Interviewer: Which residue stands out at this site?

Designer: A tryptophan on one of the target's strands, amid loops bearing both greasy and charged side chains. The target is a VOC domain-containing protein from the Terrabacteria group, possibly just one domain of it. All the complexes are modelled, so every structure and outcome here is a prediction, not a measurement.

Interviewer: The target sequence is MHWSHVGLNCKDQKTTEEFYTRLFGFARARVVELGDSEIVFLRKDAAYLELFPAAGATTAAVNDGPGQAGVMRHLAFQTDSVDAFLAELGDEADITLGPLDFDDYICGWRTVWVRDPDGVIVEVSQGFEDDGRHDKDGA

The starting binder, a nanobody numbered sequentially along its chain, is QVQLQESGGGLVQAGGSLRLSCKASGITVSDYIMTWYRQAPGKERELVALIFPFGLTHTVDSVKGRFTISRDNVQNTVYLEMNNLKPEDTAVYYCNASNEDRLIDYWGQGTQVTVSS

Co-folded model of the target and the binder:
């Protein structure tokens, strides 16, 4: 079993595709045609985003705190440079939090959170690496 | 009805200490990103320190080592411990409750901190 994809409901699949291809290096991998609509798969390395049509859908209700079990908290990506990501994001950036430095926990750890076109929270971080405590059979 | 009430401000000599408190009602402080901001006269409001629901903290470089954010979940209160205060720390200090998407954004009324040389 291997990790495959996350599905996103999109008010506008083209806008979402442009967001993830431009900023996160995804590329269109497949289109499943359904007559008047389509499902678009974007790929980055071994994983996919699956874009579903949801024109006319409402944005998800406000998350009023982290107490909602069963709700996806955010998507997350790692980069070599949060500052380079922010420069590419430009003036249209919908930054919801940060950039913040967490050097006291991991030297060089820096994070920013942005909102995608449908309100999905996307975390972008640098300097995050495993501490080796999860290295069971390879130790 | 969400309310955040700051207290503990005042006049203090340089090198002194203060502890600010933010008592919350209508929310549970451990469910939110709790943040202290400050605004000096003629300046923009700036982030000072924050604490995540799961306990991760961030403190800006200008006050790192001098200011510490903490919370008491039993008292539903967030603190800012301020040590070795400088005249540059003079500002109105605000408590904020928010989440990662900033669609929730509650503010207190602020408490004045004045550091004399």
């Amino acid at each position: 079993m291997h990790w495959s994809h996350v599905g996103l409901n999109c008010k506008d699949q083209k806008t979402t595709e442009e967001f993830y291809t431009r900023l996160f290096g995804f590329a269109r991998a497949r289109v499943v045609e359904l007559g008047d609509s389509e499902i678009v798969f974007l790929r980055k390395d071994a994983a996919y985003l699956e874009l579903f049509p949801a024109a006319g859908a409402t944005t998800a209700a406000v998350n009023d705190g982290p107490g909602q079990a069963g709700v996806m908290r955010h998507l997350a990506f790692q980069t070599d440079s949060v500052d380079a990501f922010l420069a590419e994001l430009g003036d249209e950036a919908d930054i919801t939090l940060g950039p913040l430095d967490f050097d006291d926990y991991i030297c060089g750890w820096r994070t920013v959170w942005v909102r995608d076109p449908d309100g999905v929270i996307v975390e972008v971080s640098q300097g995050f690496e495993d501490d080796g405590r999860h290295d069971k059979d390879g130790a | 009805q969400v309310q955040l009430q700051e207290s503990g401000g005042g006049l203090v000599q340089a090198g002194g200490s203060l502890r600010l408190s933010c008592k919350a009602s209508g929310i549970t402080v451990s469910d939110y990103i709790m943040t202290w901001y400050r605004q000096a006269p003629g300046k923009e409001r700036e982030l000072v320190a924050l604490i995540f629901p799961f306990g991760l903290t961030h403190t800006v470089d200008s006050v790192k080592g001098r200011f510490t954010i903490s919370r008491d979940n039993v008292q539903n209160t967030v603190y800012l411990e301020m040590n070795n205060l400088k005249p540059e720390d003079t500002a109105v200090y605000y408590c904020n409750a928010s989440n990662e998407d900033r669609l929730i954004d509650y503010w207190g009324q602020g408490t004045q901190v004045t550091v004399s040389s």

How do they meet?

Designer: That tryptophan is W113. In CDR2, the binder's F52 rests against it and the target's L97, L100 and F102, flanked by binder L50 and L56. In CDR3, binder E100 forms a salt bridge with target R73, while its neighbours reach target V62, N63, T96 and R115. Each design is compared with the best so far, the reference.

Interviewer: What does I104→L do in the binder's CDR3?

Designer: It is predicted to be neutral. Isoleucine lies against target V62, whereas leucine finds no lasting partner, which suggests that this hydrophobic contact contributes little. The reference stays.

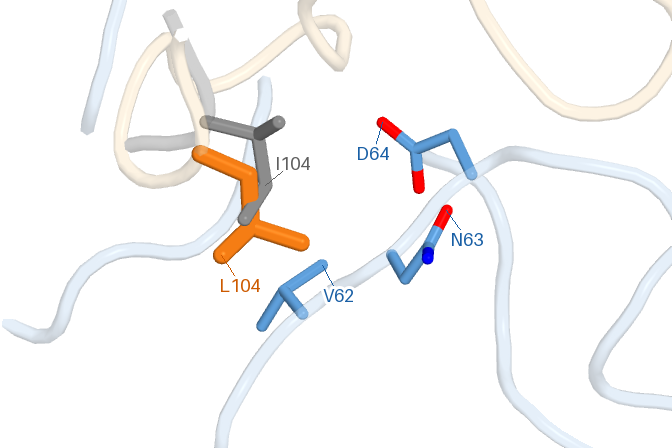
I104→L near target V62, N63 and D64, with the old side chain gray, the new one orange and target residues blue. Each close-up shows one of several predicted models, with close polar atoms joined by dashes; the text goes by what most predictions agree on, which may be fewer bonds.

Interviewer: And a charge there, I104→R?

Designer: That ranks about the same too, and is not kept. Arginine trades target V62 for a salt bridge with target D64. Meanwhile, binder F52 loses touch with target L100, and binder N99 drops its hydrogen bond to the backbone of target N63. The gain and the losses may cancel.

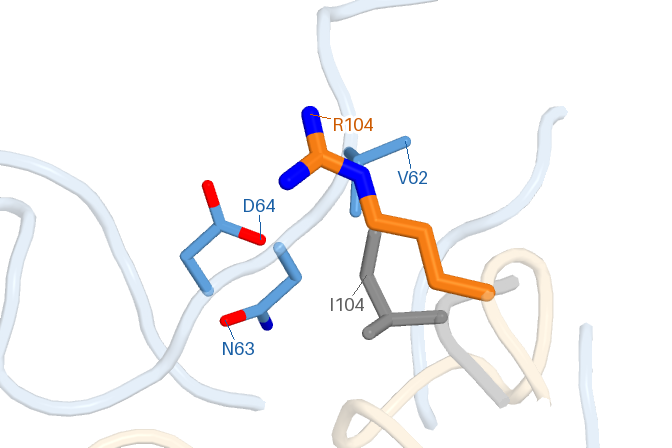
I104→R beside target V62, N63 and D64.

Interviewer: What about F54→E, in CDR2?

Designer: This design ranks better and becomes the reference. The phenylalanine only grazes target R73, but glutamate forms a salt bridge with it. Binder N99 also exchanges its bond to target N63 for contact with target D64. The likeliest explanation is that an acid complements the positive arginine better than a barely engaged ring does.

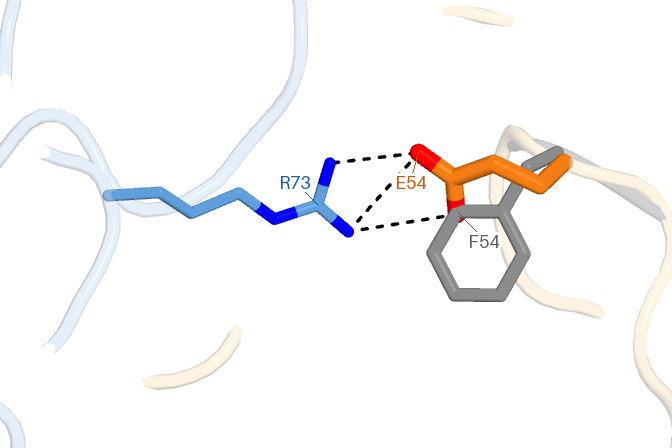
F54→E with target R73.

Interviewer: How does L50→F + L56→S + L103→G fare?

Designer: It is far less likely to bind, by the model, which cannot place it reliably. In the reference, binder L50 touches target L100, binder L56 covers target F102, Y105 and W109, and binder L103 meets target R115. Serine and glycine remove hydrophobic surface while phenylalanine adds bulk. Any of these could be responsible, and none is kept.

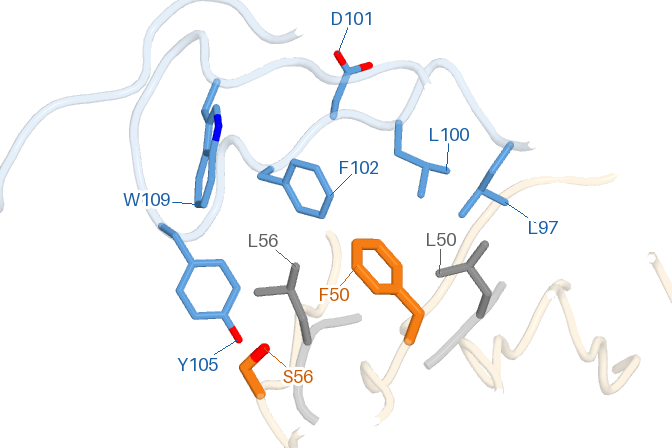
L56→S and L50→F among target L97, L100, F102, Y105 and W109.

Interviewer: And S30→I + G55→M + L56→F?

Designer: Predicted affinity decreases, so the reference holds. Binder positions 30 and 55 only brush target P66 and Y105 respectively, before and after. Phenylalanine at 56 keeps target Y105 and W109 but loses F102, and binder E100 slips off target W113. A rigid ring may fit among those aromatics less well than leucine, though this design cannot isolate that.

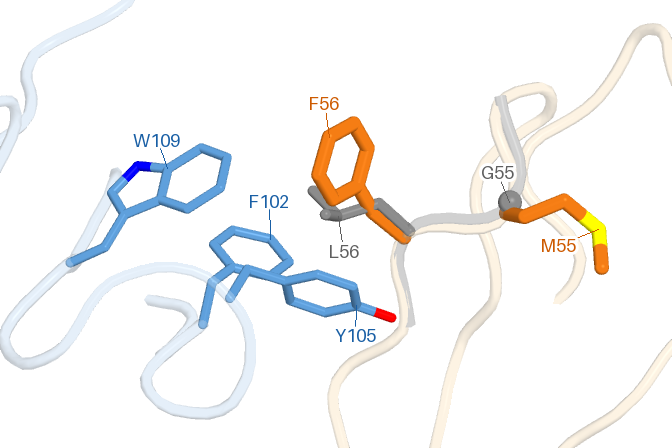
L56→F and G55→M near target F102, Y105 and W109.

Interviewer: What happens with T57→I + N99→Y?

Designer: The pair is predicted to be beneficial, and both swaps enter the reference. Isoleucine gives up threonine's side-chain hydrogen bond to target Y105 but keeps the one made by its backbone. Where asparagine touches target D64, tyrosine spreads over target G65, P66 and R73 and hydrogen-bonds to the arginine. Glycine and proline offer a natural resting place for a flat ring, but the two swaps share the credit.

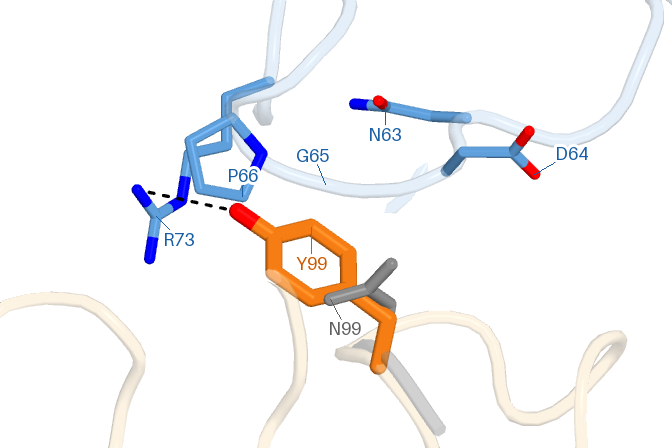
N99→Y along target N63, D64, G65, P66 and R73.

Interviewer: What of L56→N + L103→D?

Designer: It ranks far worse, with no trustworthy pose, and is dropped. Two binder leucines turn polar: L56, which sits on target F102, Y105 and W109, and L103, which here touches target V62. Neither an amide nor an acid is a natural partner for such surfaces, and the acid could also be repelled by nearby target D64.

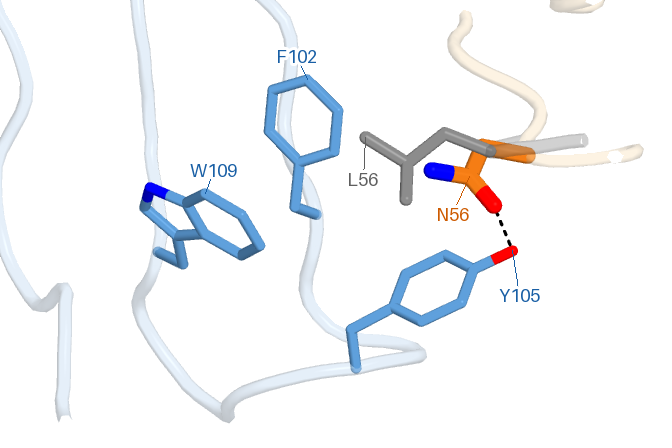
L56→N facing target F102, Y105 and W109.

Interviewer: Suppose the swaps stay hydrophobic, as in L50→F + L56→M?

Designer: This is computed to be strongly unfavorable, and the reference stands. Methionine reaches the same three target aromatics as leucine, and phenylalanine keeps target L100 while adding F102. The contacts do not explain the drop. L50→F appears in two poor designs, but never alone, so crowding there is only a suspicion.

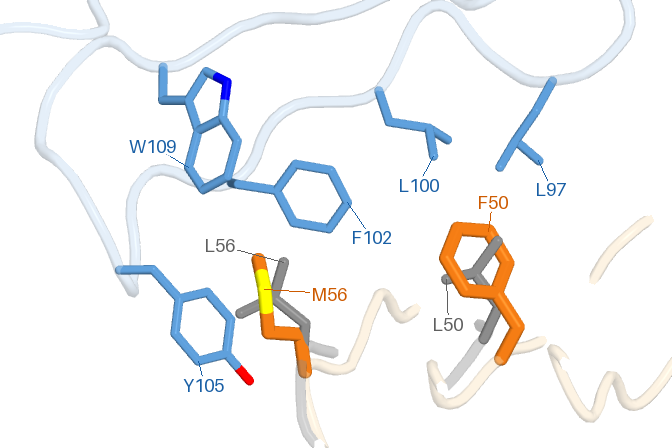
L56→M and L50→F against target L97, L100, F102, Y105 and W109.

Interviewer: How about D31→P + L50→I?

Designer: The design ranks worse and is set aside. In CDR1, proline skims the target loop around P66 as lightly as aspartate does. Isoleucine holds target L100 and adds L97, but binder E100 ends up close to target E123, another acid. That repulsion, or a backbone stiffened by proline, might outweigh the extra packing.

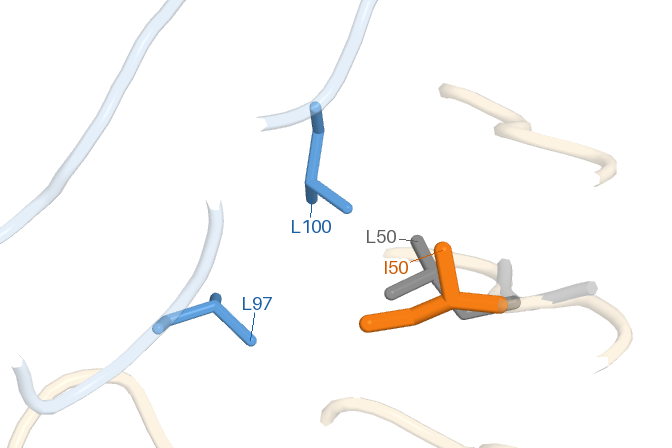
L50→I beside target L97 and L100.

Interviewer: What follows from D31→Y + I33→L + E54→N?

Designer: Predicted affinity falls sharply, so none carries forward. Tyrosine finds no stable contact, and position 33 goes from grazing target L97 to touching target N63. Uncharged asparagine loses the salt bridge to target R73. The binder also shifts, taking its P53 and Y99 off target P66. This fits a useful role for the acid at 54, although the CDR1 swaps may contribute.

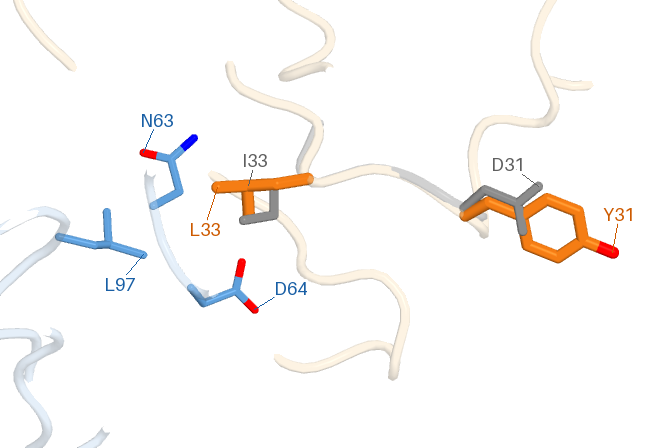
D31→Y and I33→L near target N63, D64 and L97, with the old binder laid onto the new pose.

Interviewer: And H58→S + D101→S + I104→V on the binder?

Designer: The ranking is essentially unchanged, and so is the reference. Serine at 58 retains histidine's hydrogen bond to the backbone of target D101 and touches target L100 and F102. Serine at 101 preserves the contacts with target R115 and I121 and adds a hydrogen bond to target D64. Valine stays on D64 but loses target V62. Small polar residues thus seem tolerated at 58 and 101.

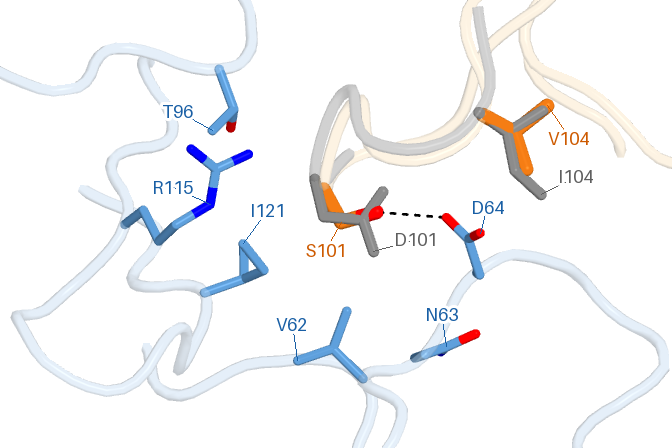
D101→S and I104→V with target V62, N63, D64, R115 and I121.

Interviewer: What does the binder make of H58→Y + E100→Y + D101→F?

Designer: The set is predicted to be highly deleterious and is discarded. No dependable pose emerges, so I can describe only what is replaced. Binder E100 pairs with target R73, hydrogen-bonds to target H74 and T96, and touches target W113. Tyrosine cannot supply its charge, and large rings at 58 and 101 may crowd positions that bond closely to the target.

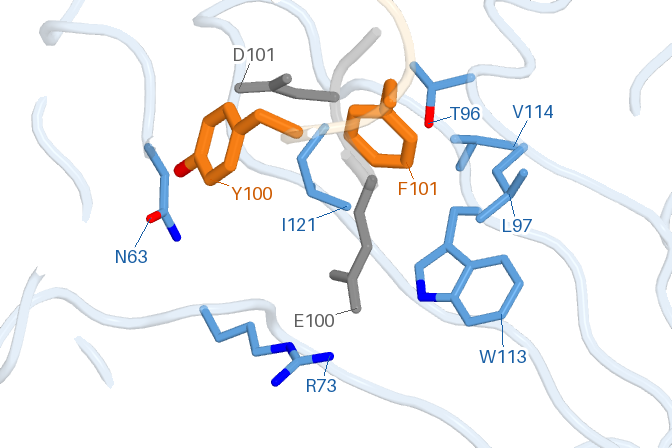
E100→Y and D101→F near target N63, R73, T96, W113 and I121, with the variant laid onto the earlier design's pose.

Interviewer: And F52→E + L56→Y + I57→Q?

Designer: Binding becomes much less likely, by the model, and the pose is again uncertain, so the reference remains. Binder F52 nestles among target L97, L100, F102 and W113, where burying a charge should be costly. However, binder L56 on the aromatic patch and I57 beside target Y105 change too, so the cause is not isolated.

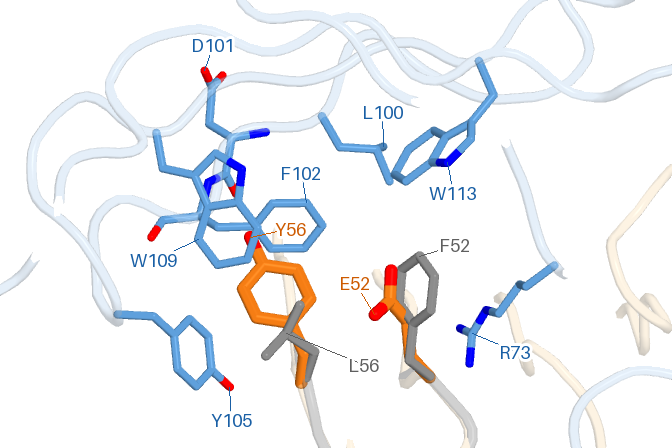
F52→E and L56→Y near target L100, F102, Y105, W109 and W113, with the variant laid onto the earlier design's pose.

Interviewer: What about H58→S + D101→S + I104→T on the binder?

Designer: Predicted affinity increases, and all three join the reference. Isoleucine merely leans on target V62 and D64, whereas threonine hydrogen-bonds to both the side chain and backbone of D64. Serine at 101 now bonds to the backbone of target N63, and serine at 58 keeps its bond to target D101. Binder Y32 gains target G65, while binder Y99 leaves target P66 and R73.

The neutral valine design differs only at 104, so threonine makes the difference alongside these serines. It is about valine's size, and its hydroxyl probably lets CDR3 knit into the target loop.

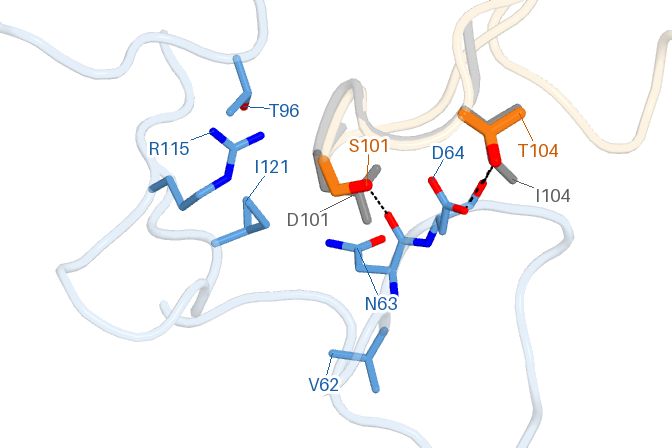
D101→S and I104→T with target V62, N63, D64, R115 and I121.

Interviewer: How does Y99→N + E100→D compare?

Designer: It ranks much worse and is not adopted. Asparagine keeps target N63 and D64 but loses G65. Aspartate still forms the salt bridge with target R73, yet the hydrogen bonds to target H74 and T96 disappear, as does the one from binder T104's backbone to target D64. Charge alone seems insufficient; glutamate's reach, tyrosine's breadth or both may matter.

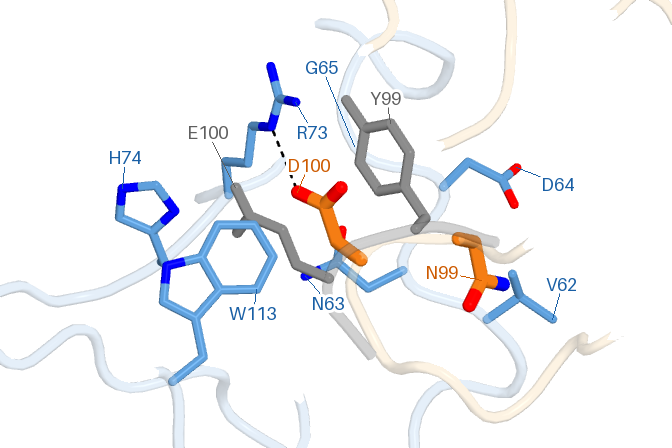
E100→D and Y99→N among target N63, D64, G65, R73, H74 and W113.

Interviewer: And Y99→K on its own?

Designer: That is computed to be unfavorable, leaving the reference in place. Tyrosine covers target N63, D64 and G65, whereas lysine touches only D64, without a salt bridge. Binder D31 and Y32 also lose their hold on that loop. A broad ring appears to support this region better than a thin, flexible chain.

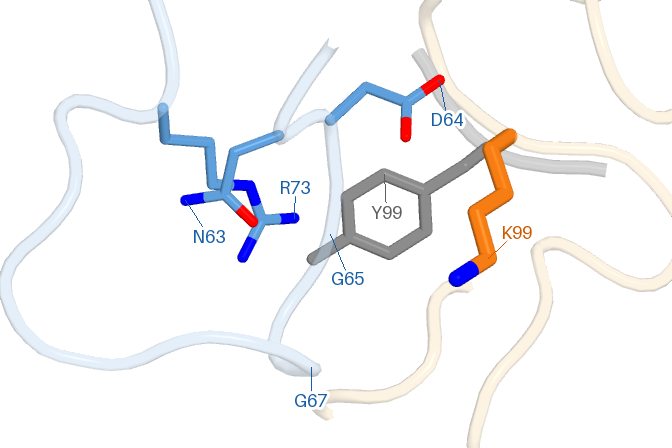
Y99→K near target N63, D64, G65, G67 and R73.

Interviewer: Which design is best overall?

Designer: The one carrying F54→E + T57→I + H58→S + N99→Y + D101→S + I104→T. It ranks far better than the start, and its interface is modelled with confidence.

Its sequence is QVQLQESGGGLVQAGGSLRLSCKASGITVSDYIMTWYRQAPGKERELVALIFPEGLISTVDSVKGRFTISRDNVQNTVYLEMNNLKPEDTAVYYCNASYESRLTDYWGQGTQVTVSS

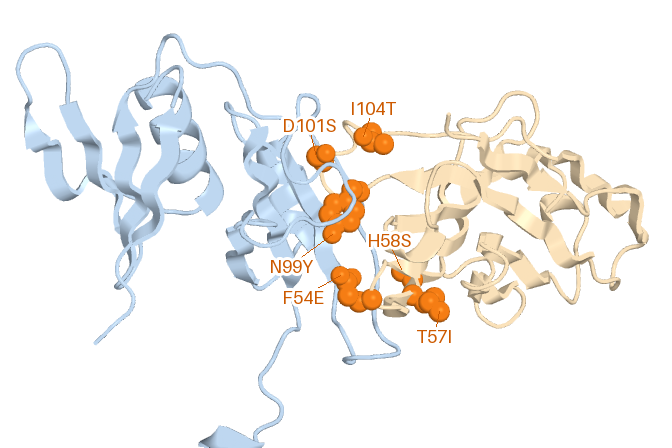
The whole final complex, with the target pale blue, the binder pale orange and side chains that differ from the start as orange spheres.

Interviewer: So what does this target want from a binder?

Designer: The predictions favor a hydrophobic CDR2 face: binder F52 against target L97, L100, F102 and W113, with leucines at 50 and 56. They favor glutamates at binder 54 and 100 around target R73. Along the target loop from N63 to G65, they favor tyrosine at binder 99 and threonine at 104, accompanied by serine at 101. Binder 57 and 58 add hydrogen bonds to target Y105 and D101, and need no large ring to do so.

The predictions argue against lysine at binder 99. With less certainty, because those swaps come in groups, they also discourage replacing the leucines at 50 and 56, putting a charge at 52, stripping the acid from 54, shortening the one at 100, or filling 58, 100 and 101 with bulky aromatics.